# Changing a minibinder against Flavihumibacter PurS

The target was phosphoribosylformylglycinamidine synthase subunit PurS from Flavihumibacter.

Target sequence: MTFSVQVKVMPLKELLDPQGKAVMGGLGNLGLNAITDVRIGKNITLQVEAADGDEARSIAEQAAKKLLANPVMEQFEITIN

Starting binder: SSKLEEDAEKIEKALIEVFGEEKGIKVEADDDFLPKDENSYIFEFSLGDGRKLYVAFRPDPEDEDLEEILKKSIEILEKFLN

Co-folded model of the target and the binder:
């Protein structure tokens, strides 16, 4: 069976996002009032051939750990459609 | 329903006007929001009152000015949220 699996990759909550912070710093003189922080992430969609949803999730988790997310700086969440 | 949800819709329309329909821009106040069946970049904006606003759009190999889209998103968000 083919499963559509979404992998959301975001910076770890306890770490600052340097790219977002650099942009916010450059815009600090513009009088930003509503926005206090920005974090930049990715939603990656995989098509996974597996016998069931548990296997599809396991395959996607291995892909995220090995290829899609930097385990030092990022976390991931998996959703199966 | 909420003012934030109304502002999200207006912000989405404004961003689509700037960057075009092909970017697949979505703006949502829902912290569980994920675009289905497509790859996207996601900007997670934290607001001063603890709420969050999400901007998602389709990556384009020919349009890799992520910083430019981020800066324009910030400008438009501040315009509608202030």
């Amino acid at each position: 069976m083919t499963f559509s699996v979404q992998v959301k990759v975001m910076p770890l909550k306890e770490l600052l996002d340097p790219q977002g912070k650099a942009v916010m710093g450059g815009l600090g003189n513009l009088g930003l009032n509503a926005i206090t922080d920005v974090r930049i992430g990715k939603n990656i969609t995989l098509q996974v051939e597996a016998a069931d949803g548990d296997e599809a999730r396991s395959i996607a988790e291995q892909a995220a750990k090995k290829l899609l997310a930097n385990p030092v700086m990022e976390q991931f969440e998996i959703t199966i459609n | 329903s909420s003012k934030l949800e109304e502002d999200a819709e207006k912000i989405e329309k404004a961003l689509i006007e700037v960057f075009g329909e092909e970017k697949g821009i979505k703006v949502e106040a829902d912290d569980d929001f994920l675009p289905k069946d497509e790859n996207s970049y996601i900007f997670e904006f934290s607001l001063g009152d603890g709420r969050k606003l999400y901007v998602a759009f389709r990556p384009d190999p020919e349009d890799e000015d992520l910083e430019e889209i981020l800066k324009k998103s910030i400008e438009i968000l501040e315009k509608f949220l202030n």

All structures and effects on binding were computed, not measured.

## Mutant 1

Together, p.Asp37Glu, p.Phe43Trp and p.Asn82Phe impaired predicted binding, so the starting binder remained the reference. In the binder's second strand, the larger Trp43 reached target Val38 as well as Ile40. Loop residue 37 still only grazed the target, while terminal Phe82 settled against target Ala34. However, binder Leu34 left target Lys8 and Asn43, a loss that may have outweighed the added packing.

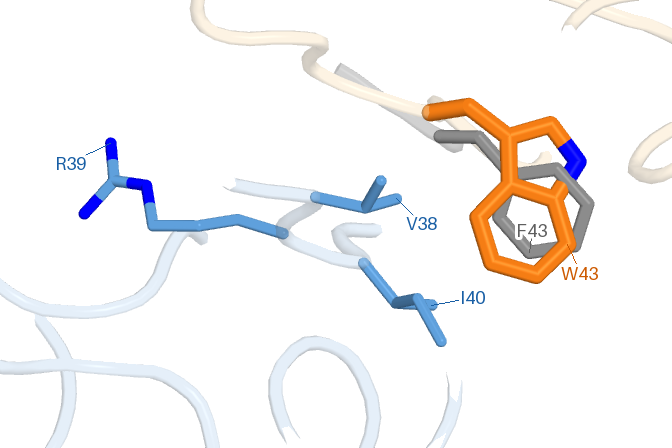
The p.Phe43Trp change beside target Val38, Arg39 and Ile40, with the old side chain gray, the new one orange and the target blue. These views use one predicted model apiece and draw its polar contacts as dashes; a bond that most other predictions lack is treated as absent in the text.

## Mutant 2

In the screen, p.Ser46Tyr was predicted to leave binding about unchanged, and it was not kept. This strand position retained its backbone hydrogen bonds to target Thr36 and Asp37, and the longer tyrosine added packing and a hydrogen bond to target Arg39. The main-chain pairing probably mattered more than those additions.

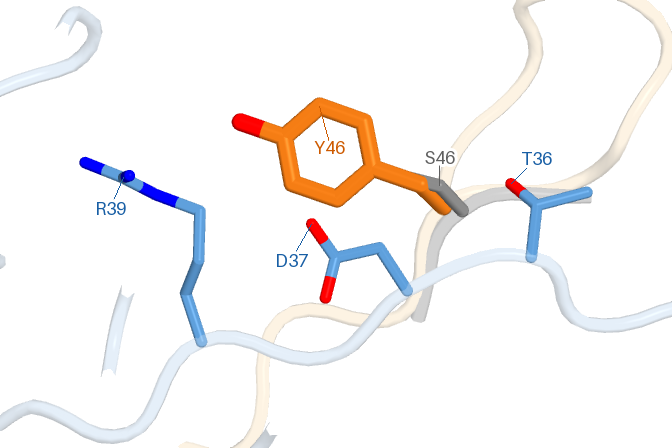
The p.Ser46Tyr change with target Thr36, Asp37 and Arg39.

## Mutant 3

The p.Gly48Asp and p.Leu66Asn variant was expected to bind about as tightly as the reference, which stayed. At the strand's end, Asp48 preserved glycine's backbone bond to target Ala34 and added packing there. In the second helix, Asn66 lost leucine's faint contact with target Gln19 and Ile40. Both positions seemed tolerant of polar side chains.

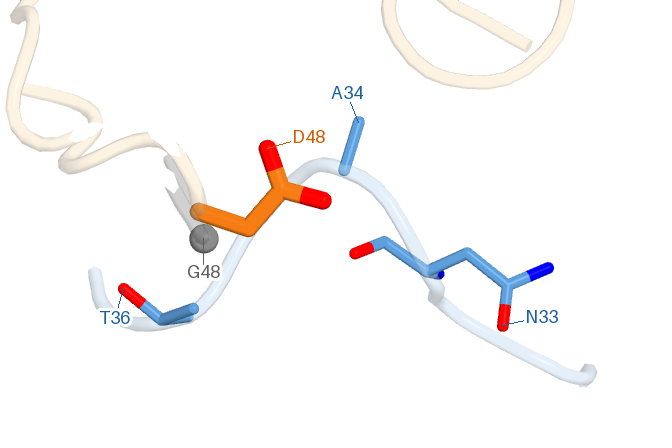
The p.Gly48Asp change with target Asn33, Ala34 and Thr36.

## Mutant 4

Introducing p.Glu44Tyr, p.Ser46Asn and p.Leu81Val was a large setback for predicted binding. Binder Glu44 and Ser46 had paired with the target strand at Arg39, Thr36 and Asp37, and helical Leu81 had rested on target Ala34. The mutant could not be placed reliably on the target, so no contacts explained the result.

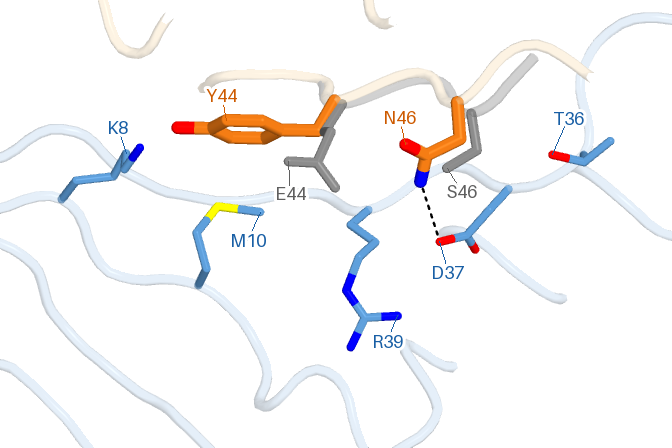
The p.Ser46Asn and p.Glu44Tyr changes with target Lys8, Met10, Thr36, Asp37 and Arg39.

## Mutant 5

For p.Leu70Ala, the computed verdict was a gain, and it became the reference. In the second helix, leucine had lain against target Val23 and Ile40; alanine touched only Val23. Binder Glu67 and Lys71 now also reached that valine, suggesting that the smaller side chain let the binder's helix sit closer to the target's.

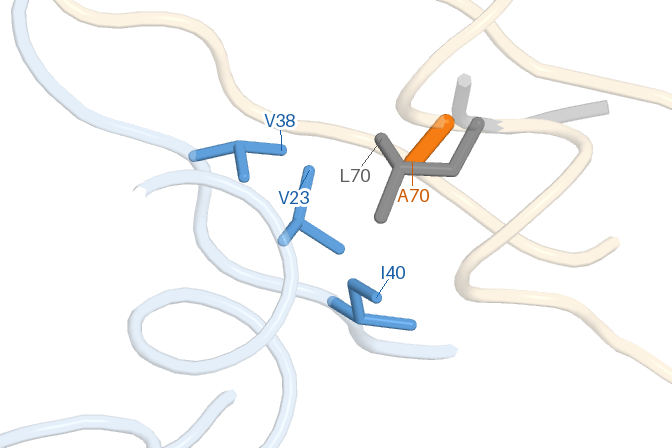
The p.Leu70Ala change with target Val23, Val38 and Ile40.

## Mutant 6

Combining p.Leu34Ile, p.Ile42Val and p.Glu78Lys greatly impaired modelled binding. Loop residue 34 traded target Lys8 and Asn43 for Thr79, and the shorter strand residue Val42 also lost Lys8. Helical Glu78 had hydrogen-bonded to the backbone of target Asn33, Ala34 and Ile35, whereas lysine merely leaned on Leu32. A carboxylate can accept bonds from backbone amides and lysine cannot, a plausible contributor among the three changes.

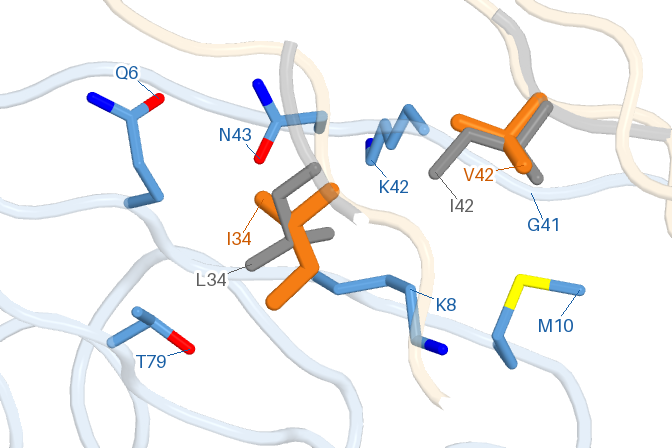
The p.Ile42Val and p.Leu34Ile changes with target Gln6, Lys8, Met10, Gly41, Lys42, Asn43 and Thr79.

## Mutant 7

The combination of p.Pro35Gln, p.Glu67Val and p.Glu78Tyr was predicted to weaken binding. Loop residue Gln35 lost proline's backbone bond to target Gln6, while helical Val67 spread from target Val23 onto Gln19 and Ala22. Tyr78 still hydrogen-bonded to the backbone around target Ala34, but binder Leu81 and Asn82 lost their hold nearby, perhaps displaced by its ring.

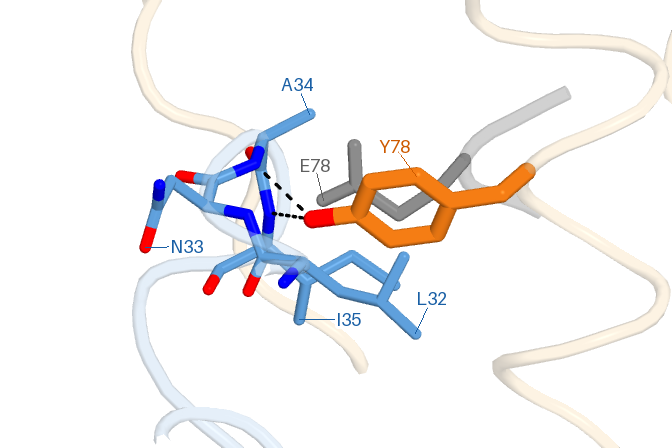
The p.Glu78Tyr change with target Leu32, Asn33, Ala34 and Ile35.

## Mutant 8

The p.Ala70Leu and p.Asn82Gln variant was expected to bind less tightly than the reference. Leucine still touched target Val23, but binder Glu67 and Lys71 no longer did, fitting the idea that bulk here held the helices apart. Terminal Gln82 also gave up asparagine's packing against target Asn33, so the blame could have been shared.

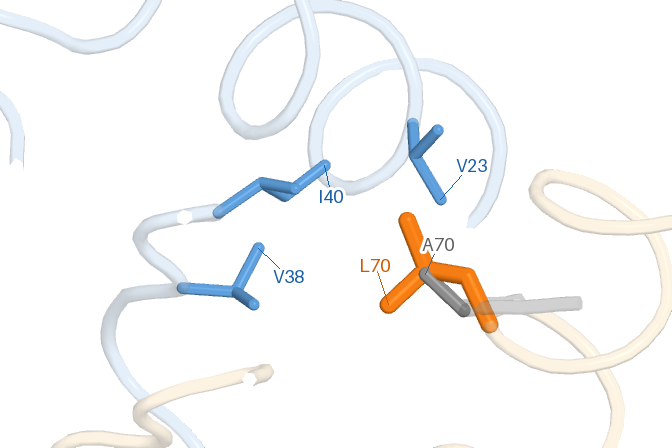
The p.Ala70Leu change with target Val23, Val38 and Ile40.

## Mutant 9

Introduced alone, p.Glu68Thr was a setback for predicted binding. Neither residue made steady contact with the target from this helical position. Elsewhere, binder Asp31 gained a salt bridge to target Lys8, while binder Lys71 left target Val23. Threonine's branched side chain suits helices poorly, so the effect may have been indirect.

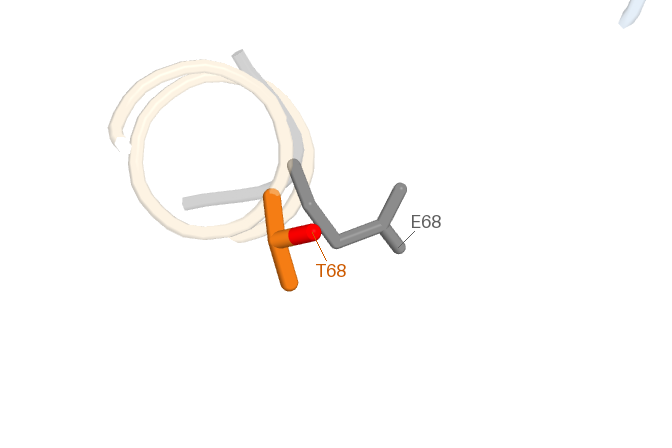
The p.Glu68Thr change, with no target residue near enough to draw.

## Mutant 10

For p.Asn39Tyr, p.Ile42Tyr and p.Lys71Leu, the computed verdict was a large loss. Loop residue 39 exchanged its hydrogen bond to the backbone of target Thr45 for packing against Ile44. Strand residue Tyr42 gained target Met10 but lost Asn43, and helical Leu71 added target Gly26 to Val23 and Leu27. Binder Glu78 also packed less extensively. The added hydrophobic surface apparently could not offset these losses.

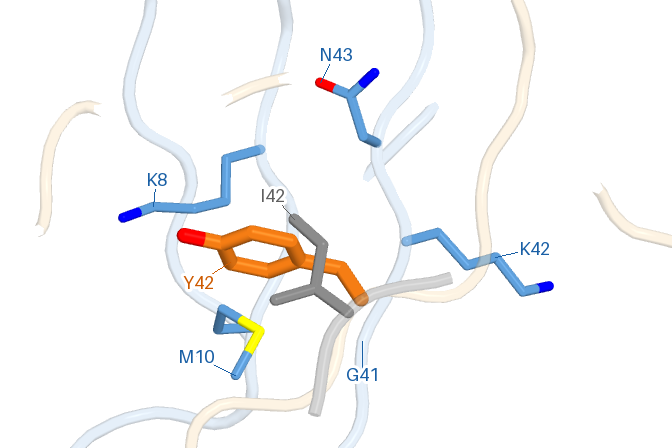
The p.Ile42Tyr change with target Lys8, Met10, Gly41, Lys42 and Asn43.

## Mutant 11

Together, p.Asp31Glu and p.Leu81Tyr improved predicted binding, and both entered the reference. Loop residue Asp31 had only brushed target Lys8, whereas Glu31 made a hydrogen bond to it involving the backbone. Tyr81 rested on target Ala34 at the helix end, as leucine had. Binder Phe43 and Glu44 gained packing against target Val38 and Arg39, suggesting a snugger strand pairing, though neither change was tested alone.

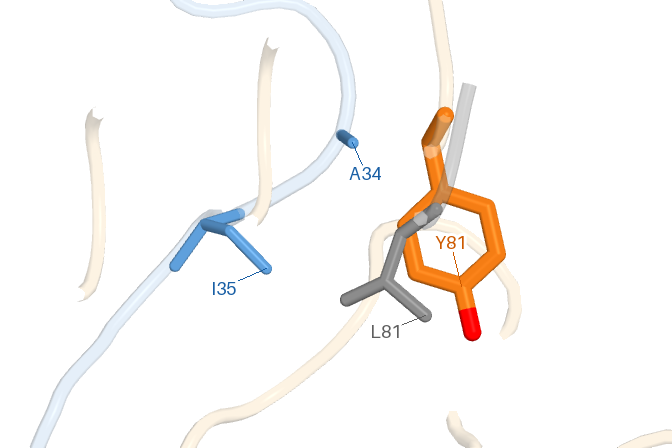
The p.Leu81Tyr change with target Ala34 and Ile35.

## Mutant 12

In the screen, p.Ile42Leu, p.Ser46Asp and p.Glu78Lys were predicted to weaken binding greatly. On the strand, Leu42 lost target Lys42 and Asn43, while Asp46 put a negative charge beside target Asp37 and lost one hydrogen bond to Thr36. Lys78 abandoned the target loop from Leu32 to Ile35. Charge repulsion and lost anchoring could both have contributed.

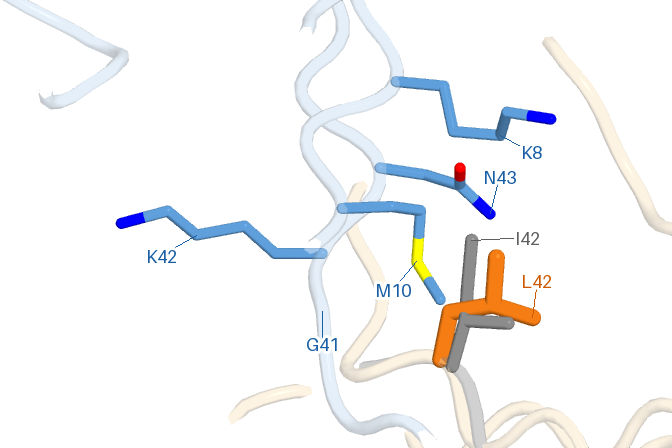
The p.Ile42Leu change with target Lys8, Met10, Gly41, Lys42 and Asn43.

## Mutant 13

The p.Leu47Val, p.Pro59Lys and p.Leu66Val variant was expected to bind more tightly than the reference, and replaced it. Val47 packed against target Ile35, which leucine had only skimmed, although binder Gly48 lost its backbone bond to target Ala34. Loop residue 59 stayed clear of the target, and helical residue 66 still only grazed it. Valine's preference for strands may have helped at 47, but its contribution was not isolated.

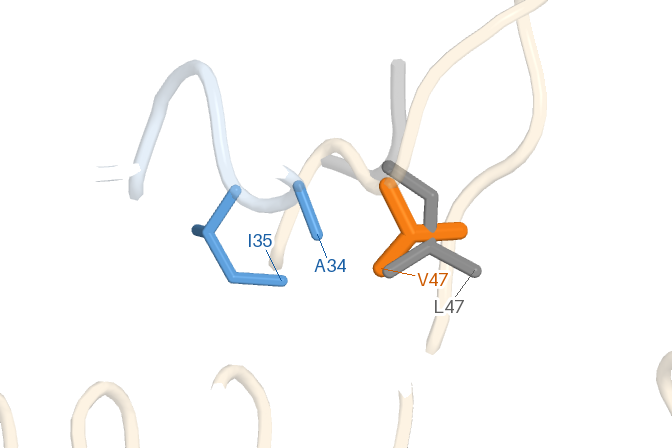
The p.Leu47Val change with target Ala34 and Ile35.

## Mutant 14

Introduced into the updated reference, p.Glu68Thr was again a setback for predicted binding. The helical position still made no steady target contact. Binder Glu31 lost its hydrogen bond to target Lys8, although binder Asp32 and Ile42 gained contacts with that lysine. These distant shifts offered no clear explanation.

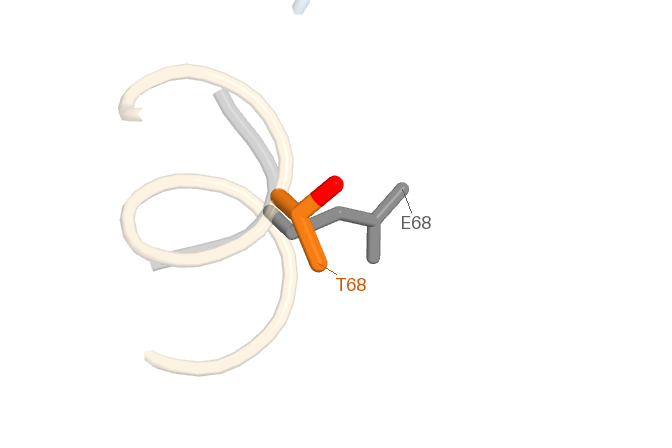
The p.Glu68Thr change, with no target residue close enough to show.

## Mutant 15

For the reversions p.Glu31Asp and p.Ala70Leu, the computed verdict was a large loss. The shorter Asp31 lost both the hydrogen bond to target Lys8 and a salt bridge to Lys13, probably for lack of reach. Leu70 still met target Val23, but binder Phe43 lost target Val38, consistent with leucine crowding the interface.

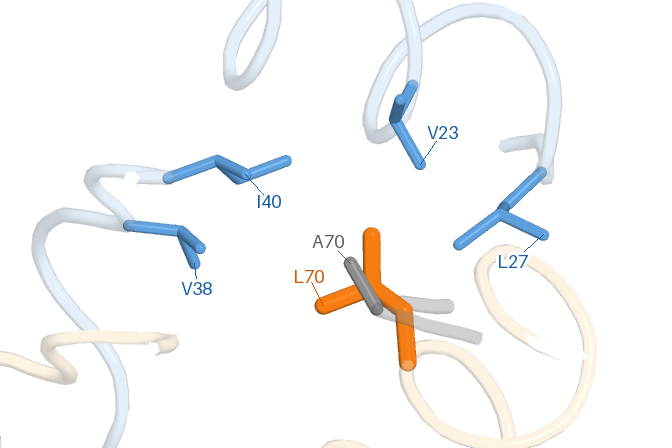
The p.Ala70Leu change with target Val23, Leu27, Val38 and Ile40.

## Mutant 16

Together, p.Glu38Ser and p.Ser46Asp greatly impaired modelled binding. Loop residue 38 kept its backbone bond to target Thr45 but lost the one to Asn43. Asp46 again lost a bond to target Thr36 and sat beside target Asp37, where the like charges probably repelled.

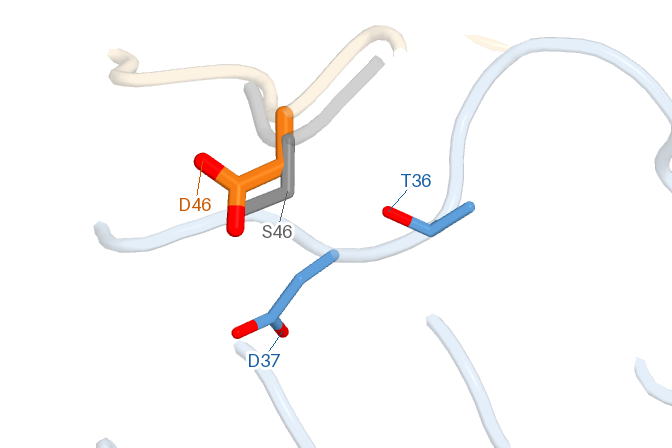
The p.Ser46Asp change with target Thr36 and Asp37.

## What the predictions favored

Mutant 13 was the best design, with a confidently modelled interface and far better predicted binding than the start. It carried p.Asp31Glu, p.Leu47Val, p.Pro59Lys, p.Leu66Val, p.Leu70Ala and p.Leu81Tyr.

Final binder: SSKLEEDAEKIEKALIEVFGEEKGIKVEADEDFLPKDENSYIFEFSVGDGRKLYVAFRKDPEDEDVEEIAKKSIEILEKFYN

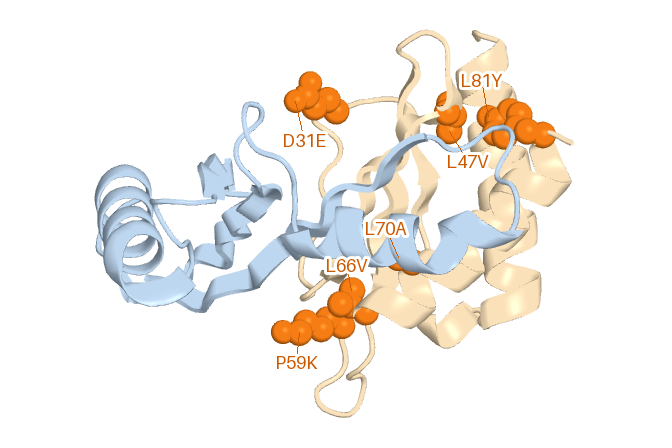
The final complex, with the target pale blue, the binder pale orange and the changed side chains as orange spheres.

The predictions favored a binder strand, residues 40 to 46, paired backbone to backbone with target Thr36 to Asn43. Along it they favored Ile42 against target Met10, Lys42 and Asn43, Phe43 and Phe45 over target Val38, an uncharged residue at 46, and compact Val47 against target Ile35. In the preceding binder loop, Glu31 reached target Lys13, Leu34 packed against the target sheet, and Glu38 and Asn39 supplied hydrogen bonds around target Thr45.

On the binder helix, the predictions favored small Ala70 opposite target Val23, hydrophobic Ile74 and Leu77 against target Ile35, the Glu78 carboxylate at the backbone of target Asn33 to Ile35, and Tyr81 on target Ala34.

Single changes argued against leucine at binder position 70 and threonine at 68. Aspartate at 46, lysine at 78 and replacements of Ile42 also looked worth avoiding, although those predicted losses came only from combined changes.